The target is a DUF4402 domain-containing protein from Flavobacteriaceae.

Target sequence: MTLKIVNSKRPFHTLKIFIAALLFGASYSYGQPSLPTRSIEVTATQALQFGTFALTGAAGGSVVVGYDGSRAATGSIAILGISPYAQPAIFEVKLLQGRNVHLDFSPTTTLQGSDGGSLILHIGPTEKGTNGAFFSTNNNREFTTLLRVGGTLDIPGNAIPGTYTGTFFITFNQE

Starting minibinder: SKRVKIKASLGRYYRLIGYLSEEEVEELQKFIEENPDDPEAIVEYLNKLLPDQRFEVEEEEEEE

Here is the predicted structure of the unmutated complex.
Amino acid sequence: MTLKIVNSKRPFHTLKIFIAALLFGASYSYGQPSLPTRSIEVTATQALQFGTFALTGAAGGSVVVGYDGSRAATGSIAILGISPYAQPAIFEVKLLQGRNVHLDFSPTTTLQGSDGGSLILHIGPTEKGTNGAFFSTNNNREFTTLLRVGGTLDIPGNAIPGTYTGTFFITFNQE
Amino acid sequence: SKRVKIKASLGRYYRLIGYLSEEEVEELQKFIEENPDDPEAIVEYLNKLLPDQRFEVEEEEEEE
């Protein structure tokens, strides 16, 4: 079984834009388009990543990625300066009018390991708060409101080495 | 009110290299800092450090 380091050398062109998150674009129109009066558009432009790390002891620990881009490890975890690097998720949210948006998401999800095993991912907090948070979009229709989302990855001391992947959903409820 | 549901994925994997002593981590991090643009040297070092695993340099790619 082979573990691989993602090569992200300083290239002219940073080809590291990860597209593993399949971002779903607009709902659309059929037949006769209806006039959108209060539609919300959300695009995820950056995936949440926890980077590369090693266990240094049987106690395990956690890796925390803040929505502000901060990263930290707790317990017997060492964060390594090897790609892939940690980053928060970024969503771009746009409304035609500034209105309240409620966030709803499962607080956890499970990541599956390439060589077996699973890890628990705790989603958030976001820069607008935790699950159930409210925020207003910019009422200037020229602007997009950013939502950055961090998380915490729990790593038991007996975690199987490998690459872990998974998916989570955020529901944006417009009021 | 209107509900909009957007699916978002974690497209990046979370790499767990294995078990290293704190001293081994410190030396690895120093090696990485001394060889920042040489992923092949880092992979060679990792393969010596964790001989039960096989590390390789992997190029990032684009898909359409």
């Amino acid at each position: 079984m082979t573990l691989k380091i993602v090569n992200s050398k300083r290239p002219f062109h940073t080809l590291k834009i990860f597209i593993a998150a399949l971002l779903f674009g607009a709902s659309y129109s059929y037949g006769q388009p209806s006039l959108p009066t209060r539609s919300i558009e959300v695009t995820a432009t950056q995936a949440l990543q926890f980077g590369t790390f090693a266990l240094t002891g049987a106690a395990g620990g956690s890796v925390v990625v803040g929505y502000d881009g901060s990263r930290a490890a707790t317990g017997s975890i060492a964060i390594l300066g090897i790609s892939p690097y940690a980053q928060p998720a970024i969503f771009e949210v746009k409304l035609l009018q500034g209105r309240n948006v409620h966030l709803d998401f499962s607080p956890t999800t499970t990541l599956q390991g390439s060589d077996g095993g699973s890890l628990i991912l705790h989603i958030g907090p976001t820069e607008k708060g935790t699950n159930g948070a409210f925020f207003s979009t910019n009422n200037n229709r020229e602007f997009t409101t950013l939502l950055r989302v961090g998380g915490t990855l729990d790593i038991p001391g007996n975690a199987i080495p490998g690459t872990y992947t998974g998916t989570f959903f955020i529901t944006f409820n417009q009021e | 009110s209107k509900r909009v549901k957007i699916k978002a994925s974690l497209g990046r994997y979370y790499r767990l290299i294995g078990y290293l002593s704190e001293e081994e981590v410190e030396e690895l991090q120093k090696f990485i800092e001394e060889n920042p643009d040489d992923p092949e040297a880092i992979v060679e070092y990792l393969n010596k450090l964790l001989p039960d695993q096989r590390f390789e340099v992997e190029e990032e790619e684009e898909e359409e």

Every verdict on binding here comes from a computed assessment of a predicted structure, and nothing is measured.

Q: What does Y14A/L16Y/E58V do to the starting binder?

A: It makes binding far more likely, by the model, and this candidate becomes the template for further substitutions. On the binder's first strand, A14 gives up most of tyrosine's hydrophobic contacts, while the larger Y16 adds target A54 and I160 to those of leucine. On the second strand, V58 gains a backbone hydrogen bond to target K4 and touches target V6, perhaps because valine suits strands. The pose also shifts, and no single substitution can take the credit.

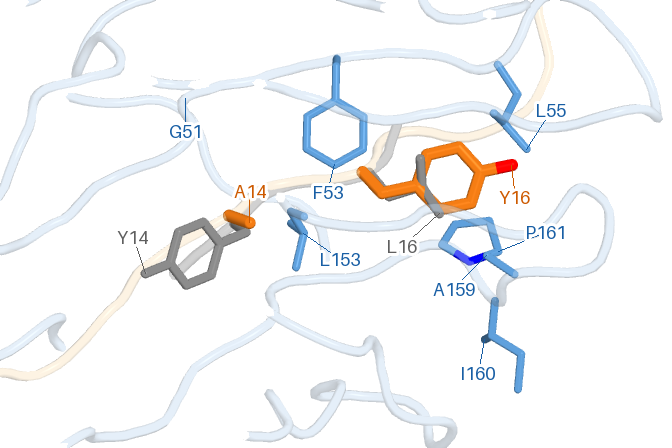
L16Y and Y14A near target F53, L153 and I160, with old side chains gray, new ones orange and target residues blue. Throughout, dashed lines are the polar contacts of just the one model drawn; the text counts only contacts that most of the models share.

Q: How does K5Y/S9I/E62I compare with the template?

A: It is computed to be unfavorable and is dropped. On the first strand, I9 finds target T167, but Y5 only grazes the target, as lysine does. In the binder's tail, I62 cannot make glutamate's hydrogen bond to the backbone of target M1, one possible cost.

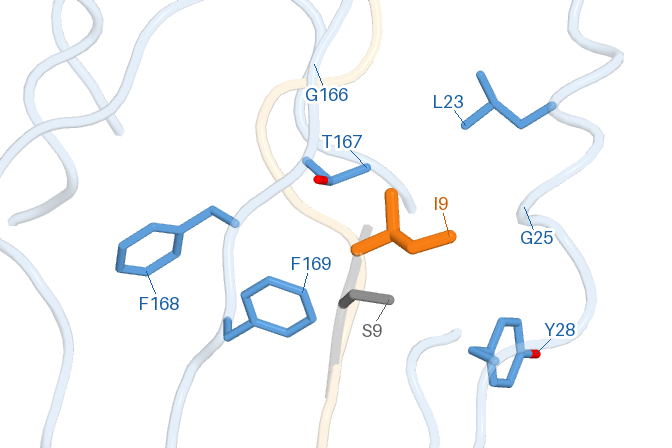
S9I beside target T167 and F169.

Q: What happens with R3H/I17W/R54I?

A: This candidate is far less likely to bind, by the model, so the template stays. Binder H3 gains target N173, and I54 gains target R10. W17, just past the first strand, trades target A54 for I5, T52 and I82. Tryptophan may be too bulky here, but the contacts alone do not explain so large a drop.

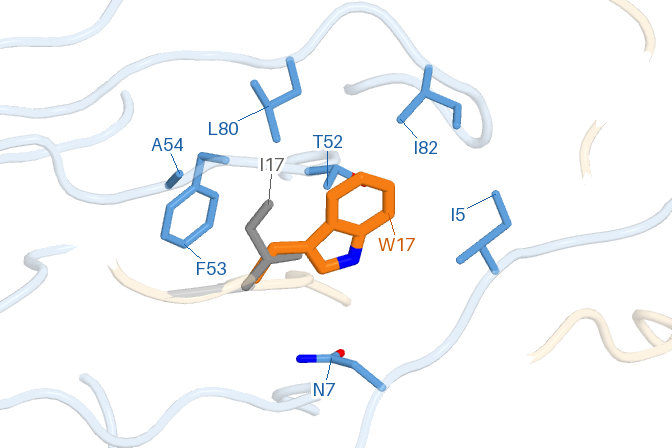
I17W among target I5, T52, L80 and I82.

Q: Does K5R/I42L/E56F make a difference?

A: It is computed to be neutral and is not kept. Binder R5 reaches target F169, L42 in the second helix adds target I82, and F56 lies against target V6. Meanwhile binder F55 loses target I5, and the added contacts bring no net benefit.

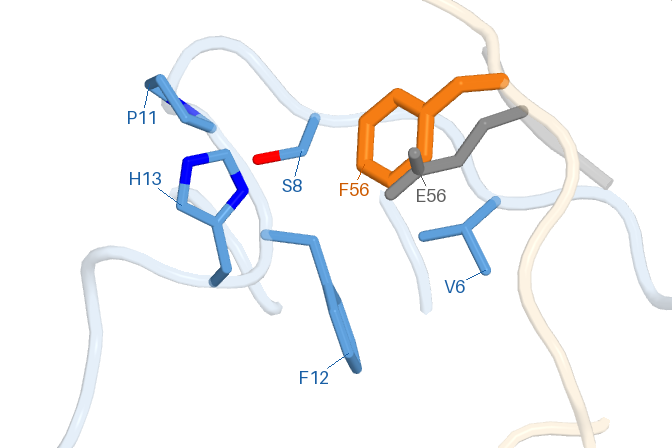
E56F near target V6 and S8.

Q: What about R12K/Q29S/E59R?

A: Binding is about as likely as before, by the model, and the template stands. In a shifted pose, S29 in the first helix loses the longer glutamine's hydrogen bond to the backbone of target I79. Binder K12 gains target T163, and R59 keeps target M1 and L3 despite the reversed charge.

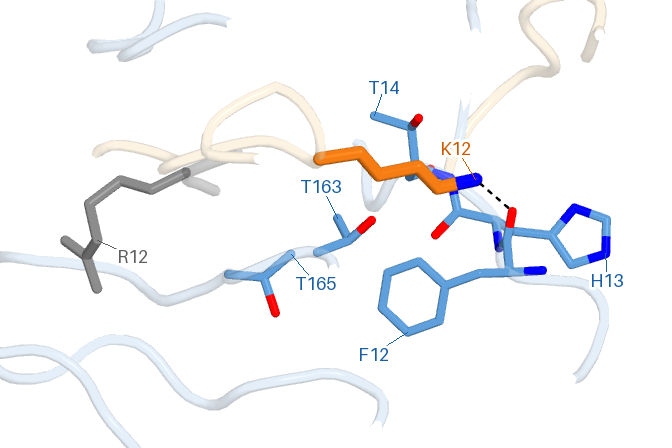
R12K near target T163 and T165, with the old binder laid onto the new pose.

Q: How does A8V/R12D/F55I fare?

A: The combination is computed to be unfavorable and is set aside. Binder V8 gains target F168, and D12 stays marginal. On the second strand, I55 loses the aromatic ring's contacts with target I5 and N7, while binder R15 loses its hydrogen bond to target T52. These losses may outweigh the gain.

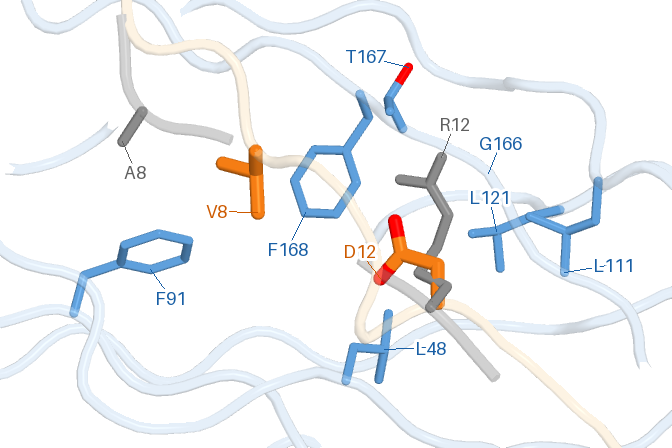
R12D and A8V with target L48, F91 and F168.

Q: What does L10R do alone?

A: It leaves the computed likelihood of binding about level, so the template is unchanged. Leucine on the first strand rests against target F168, whereas arginine only brushes target A47, G166 and T167. The leucine contact therefore seems dispensable.

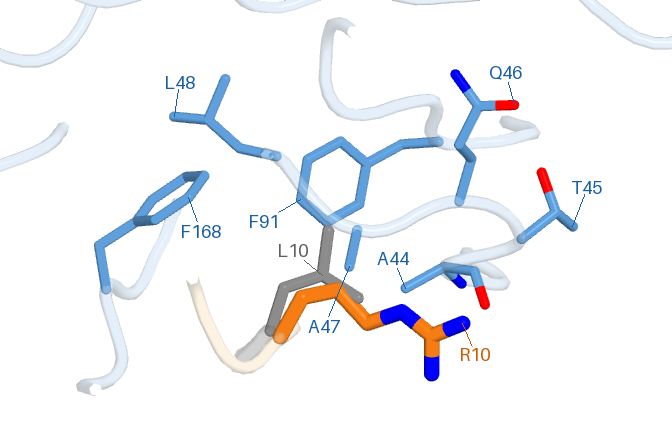
L10R near target A47, F91 and F168.

Q: What comes of S9T/Y16Q/E62G?

A: The model makes this candidate less likely to bind, and it is discarded. Binder Q16 hydrogen-bonds to the backbone of target A159 but loses target A54 and I160, suggesting that a ring covers this nonpolar patch better. G62 also loses the bond to target M1, and T9 makes only faint contacts, so the cause is not isolated.

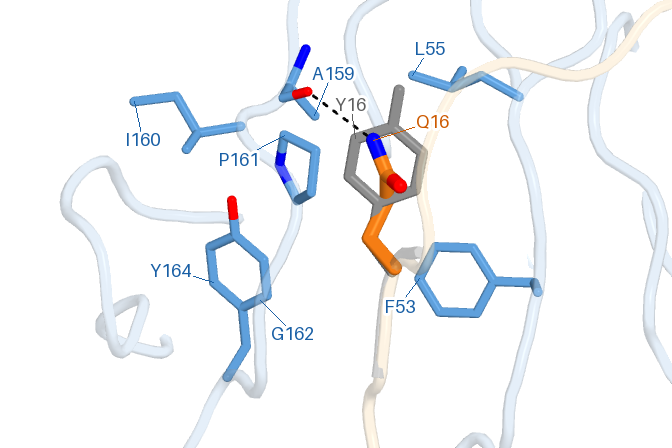
Y16Q among target F53, L55, A159 and P161.

Q: Where does R3L/Y13F/V25I lead?

A: The result is computed to be a tie, and the template remains. Binder L3 meets target T171 and N173, and I25 in the first helix adds target T56. F13 exchanges target Q49 and P84 for L111, T165 and G166, with backbone bonds to target F50 and Y164. The tyrosine hydroxyl appears unnecessary.

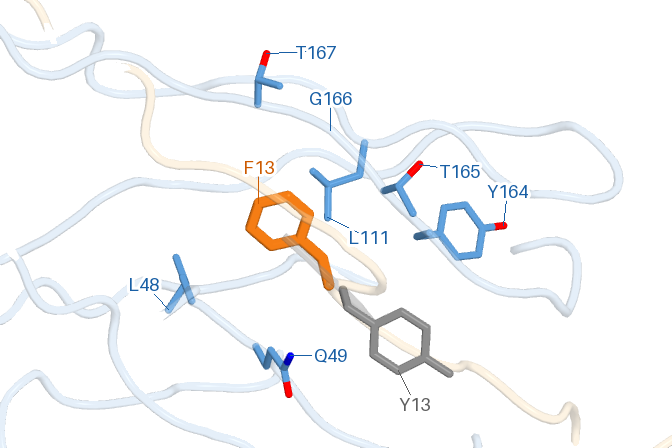
Y13F near target Q49, L111 and T165.

Q: What is the effect of V4K/L10R/R12A?

A: This candidate is more likely to bind, by the model, and becomes the template. Small A12 settles against target L48 and F168 and bonds through its backbone to target G166. Binder R10 now lies along target A44, Q46, A47, F91 and F168, and K4 leaves target I40 for S39 and Q174. Since L10R alone is neutral, the gain probably needs at least one of its companions. Removing a long, charged side chain at 12 may let the strand seat more closely.

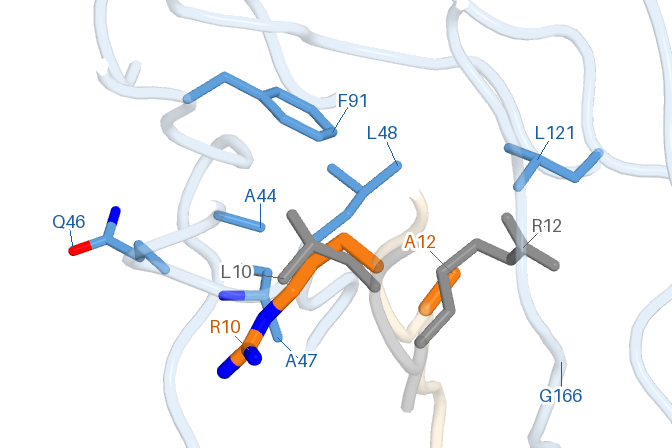
L10R and R12A with target Q46, L48, F91 and G166.

Q: Does R10I/E56D/E62D change anything?

A: Binding is no more or less likely, by the model, and the substitutions are not adopted. Binder I10 keeps arginine's partners and adds target A89, so this site seems not to need a charge. D56 makes a backbone bond to target V6, while position 62 still has no stable partner.

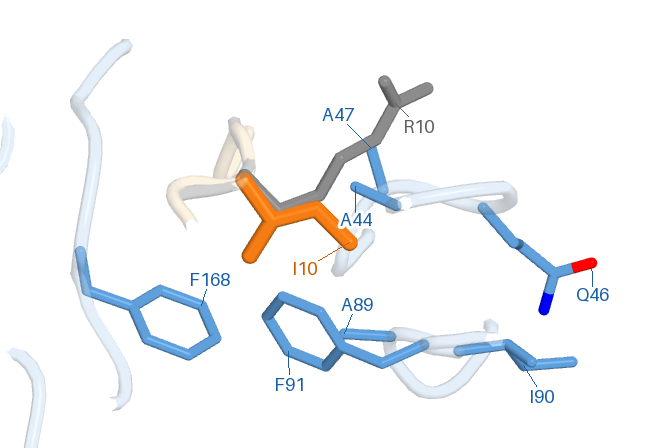
R10I among target A44, A89, F91 and F168.

Q: How does A14F/Y16L/V58E turn out?

A: It is computed to be unfavorable, and the template holds. Binder F14 reaches a hydrophobic cluster including target F50, L111 and L153. The other substitutions restore starting residues: L16 loses target I160, and E58 loses target V6. Either filling the cluster fails to offset those losses, or the ring at 14 has a cost of its own.

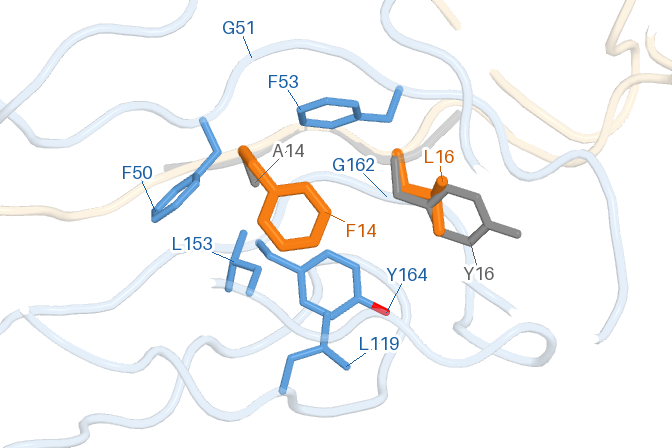
Y16L and A14F near target F50, F53, L153 and Y164.

Q: And R15L by itself?

A: The substitution is computed to be favorable and enters the template. Leucine keeps the first strand's backbone bonds to target G51 and F53 and its contact with target T52. It gives up target I5 and a hydrogen bond to the backbone of target S83, gaining target N7 and P84. A compact nonpolar side chain plausibly fits here at less cost than a charged one.

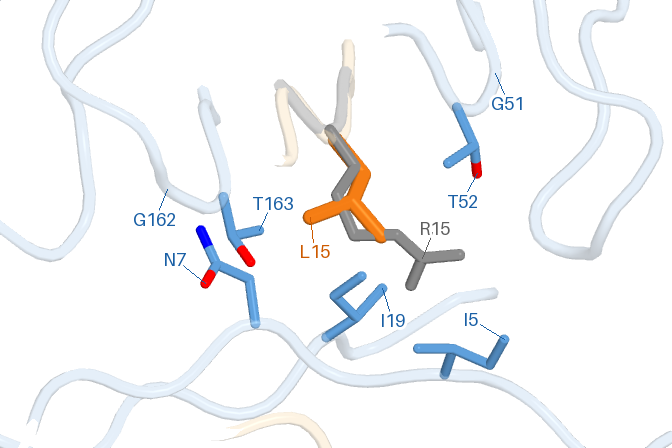
R15L beside target I5, N7 and T52.

Q: What follows from R3K/Y16F/Q53H?

A: By the model, it is about equally likely to bind, and it is not carried forward. Binder F16 keeps all of tyrosine's partners, suggesting that the ring matters more than the hydroxyl. H53, in a loop, adds a hydrogen bond to target N7, and K3 remains peripheral.

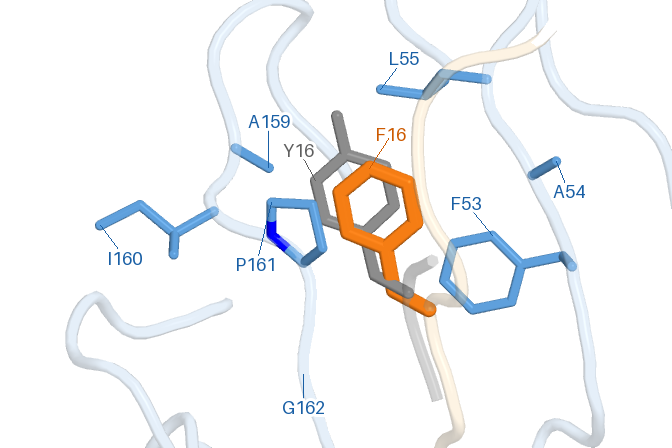
Y16F among target F53, L55, I160 and P161.

Q: How does the template respond to E22K/I32T/F55L?

A: The change is computed to be unfavorable and is dropped. In the first helix, K22 loses glutamate's hydrogen bond to target T56, and T32 offers target I82 a smaller, more polar partner. Binder L55 keeps target I5 but loses N7. As with F55I, removing the ring may contribute.

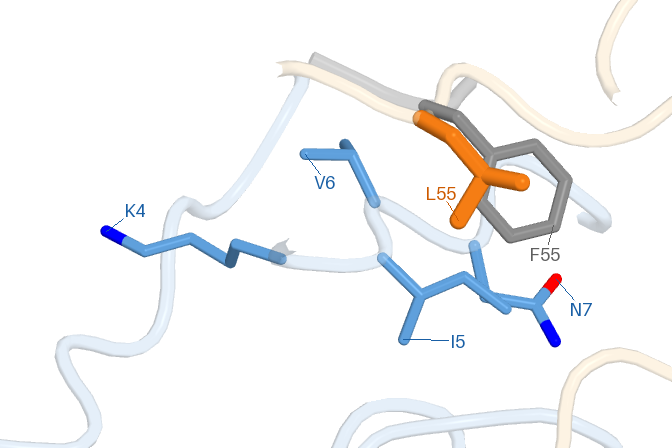
F55L beside target I5 and N7.

Q: What does A8Y/A12Q/Q53T do?

A: It makes binding far less likely, by the model, and is rejected. Binder Y8 adds a hydrogen bond to the backbone of target V42, and Q12 adds one to that of target T167, while T53 loses target P161. However, Q12 puts a polar amide among target L48, L111, L121 and F168, and neighboring binder G11 loses its backbone bond to target L48. The larger side chains may disturb the strand's fit.

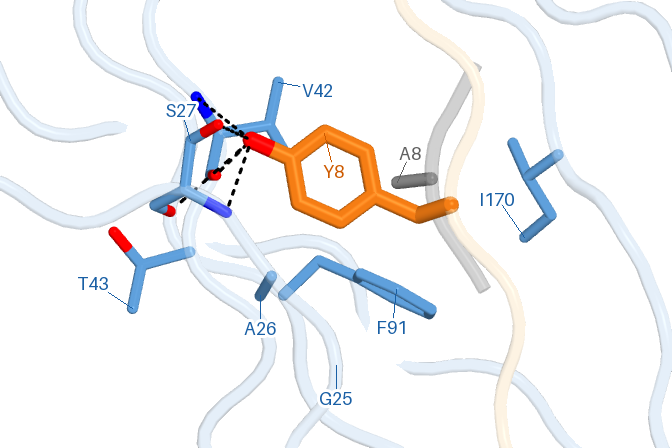
A8Y near target V42, F91 and I170.

The best design overall carries V4K/L10R/R12A/Y14A/R15L/L16Y/E58V. By the model, it is far more likely to bind than the start, and its interface is confidently predicted.

Final sequence: SKRKKIKASRGAYALYIGYLSEEEVEELQKFIEENPDDPEAIVEYLNKLLPDQRFEVVEEEEEE

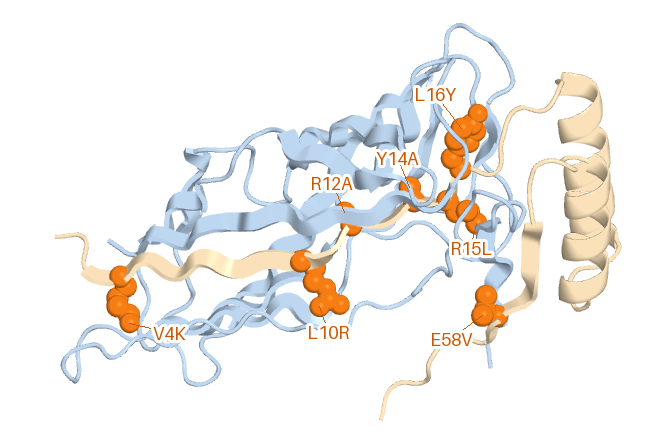
The final complex, with the target pale blue, the binder pale orange and side chains that differ from the start as orange spheres.

The predictions favor a binder whose first strand pairs through its backbone with target G162 to Q174 and with the stretch from target L48 to F53. Along that strand they favor alanine at 8, 12 and 14, leucine at 15 and an aromatic ring at 16, while 10 accepts arginine or isoleucine. The second strand runs along the target's N-terminal segment and does best with F55 and V58. In the first helix, E22 bonds to target T56, and nonpolar L28 and I32 cover target L80 and I82.

The predictions argue against tyrosine at 8 together with glutamine at 12, tryptophan at 17, and loss of the rings at 16 and 55. Only the benefit of L15 is isolated, so the other preferences are inferred from grouped substitutions. Against this target, extra contacts from larger side chains do not reliably improve predicted binding.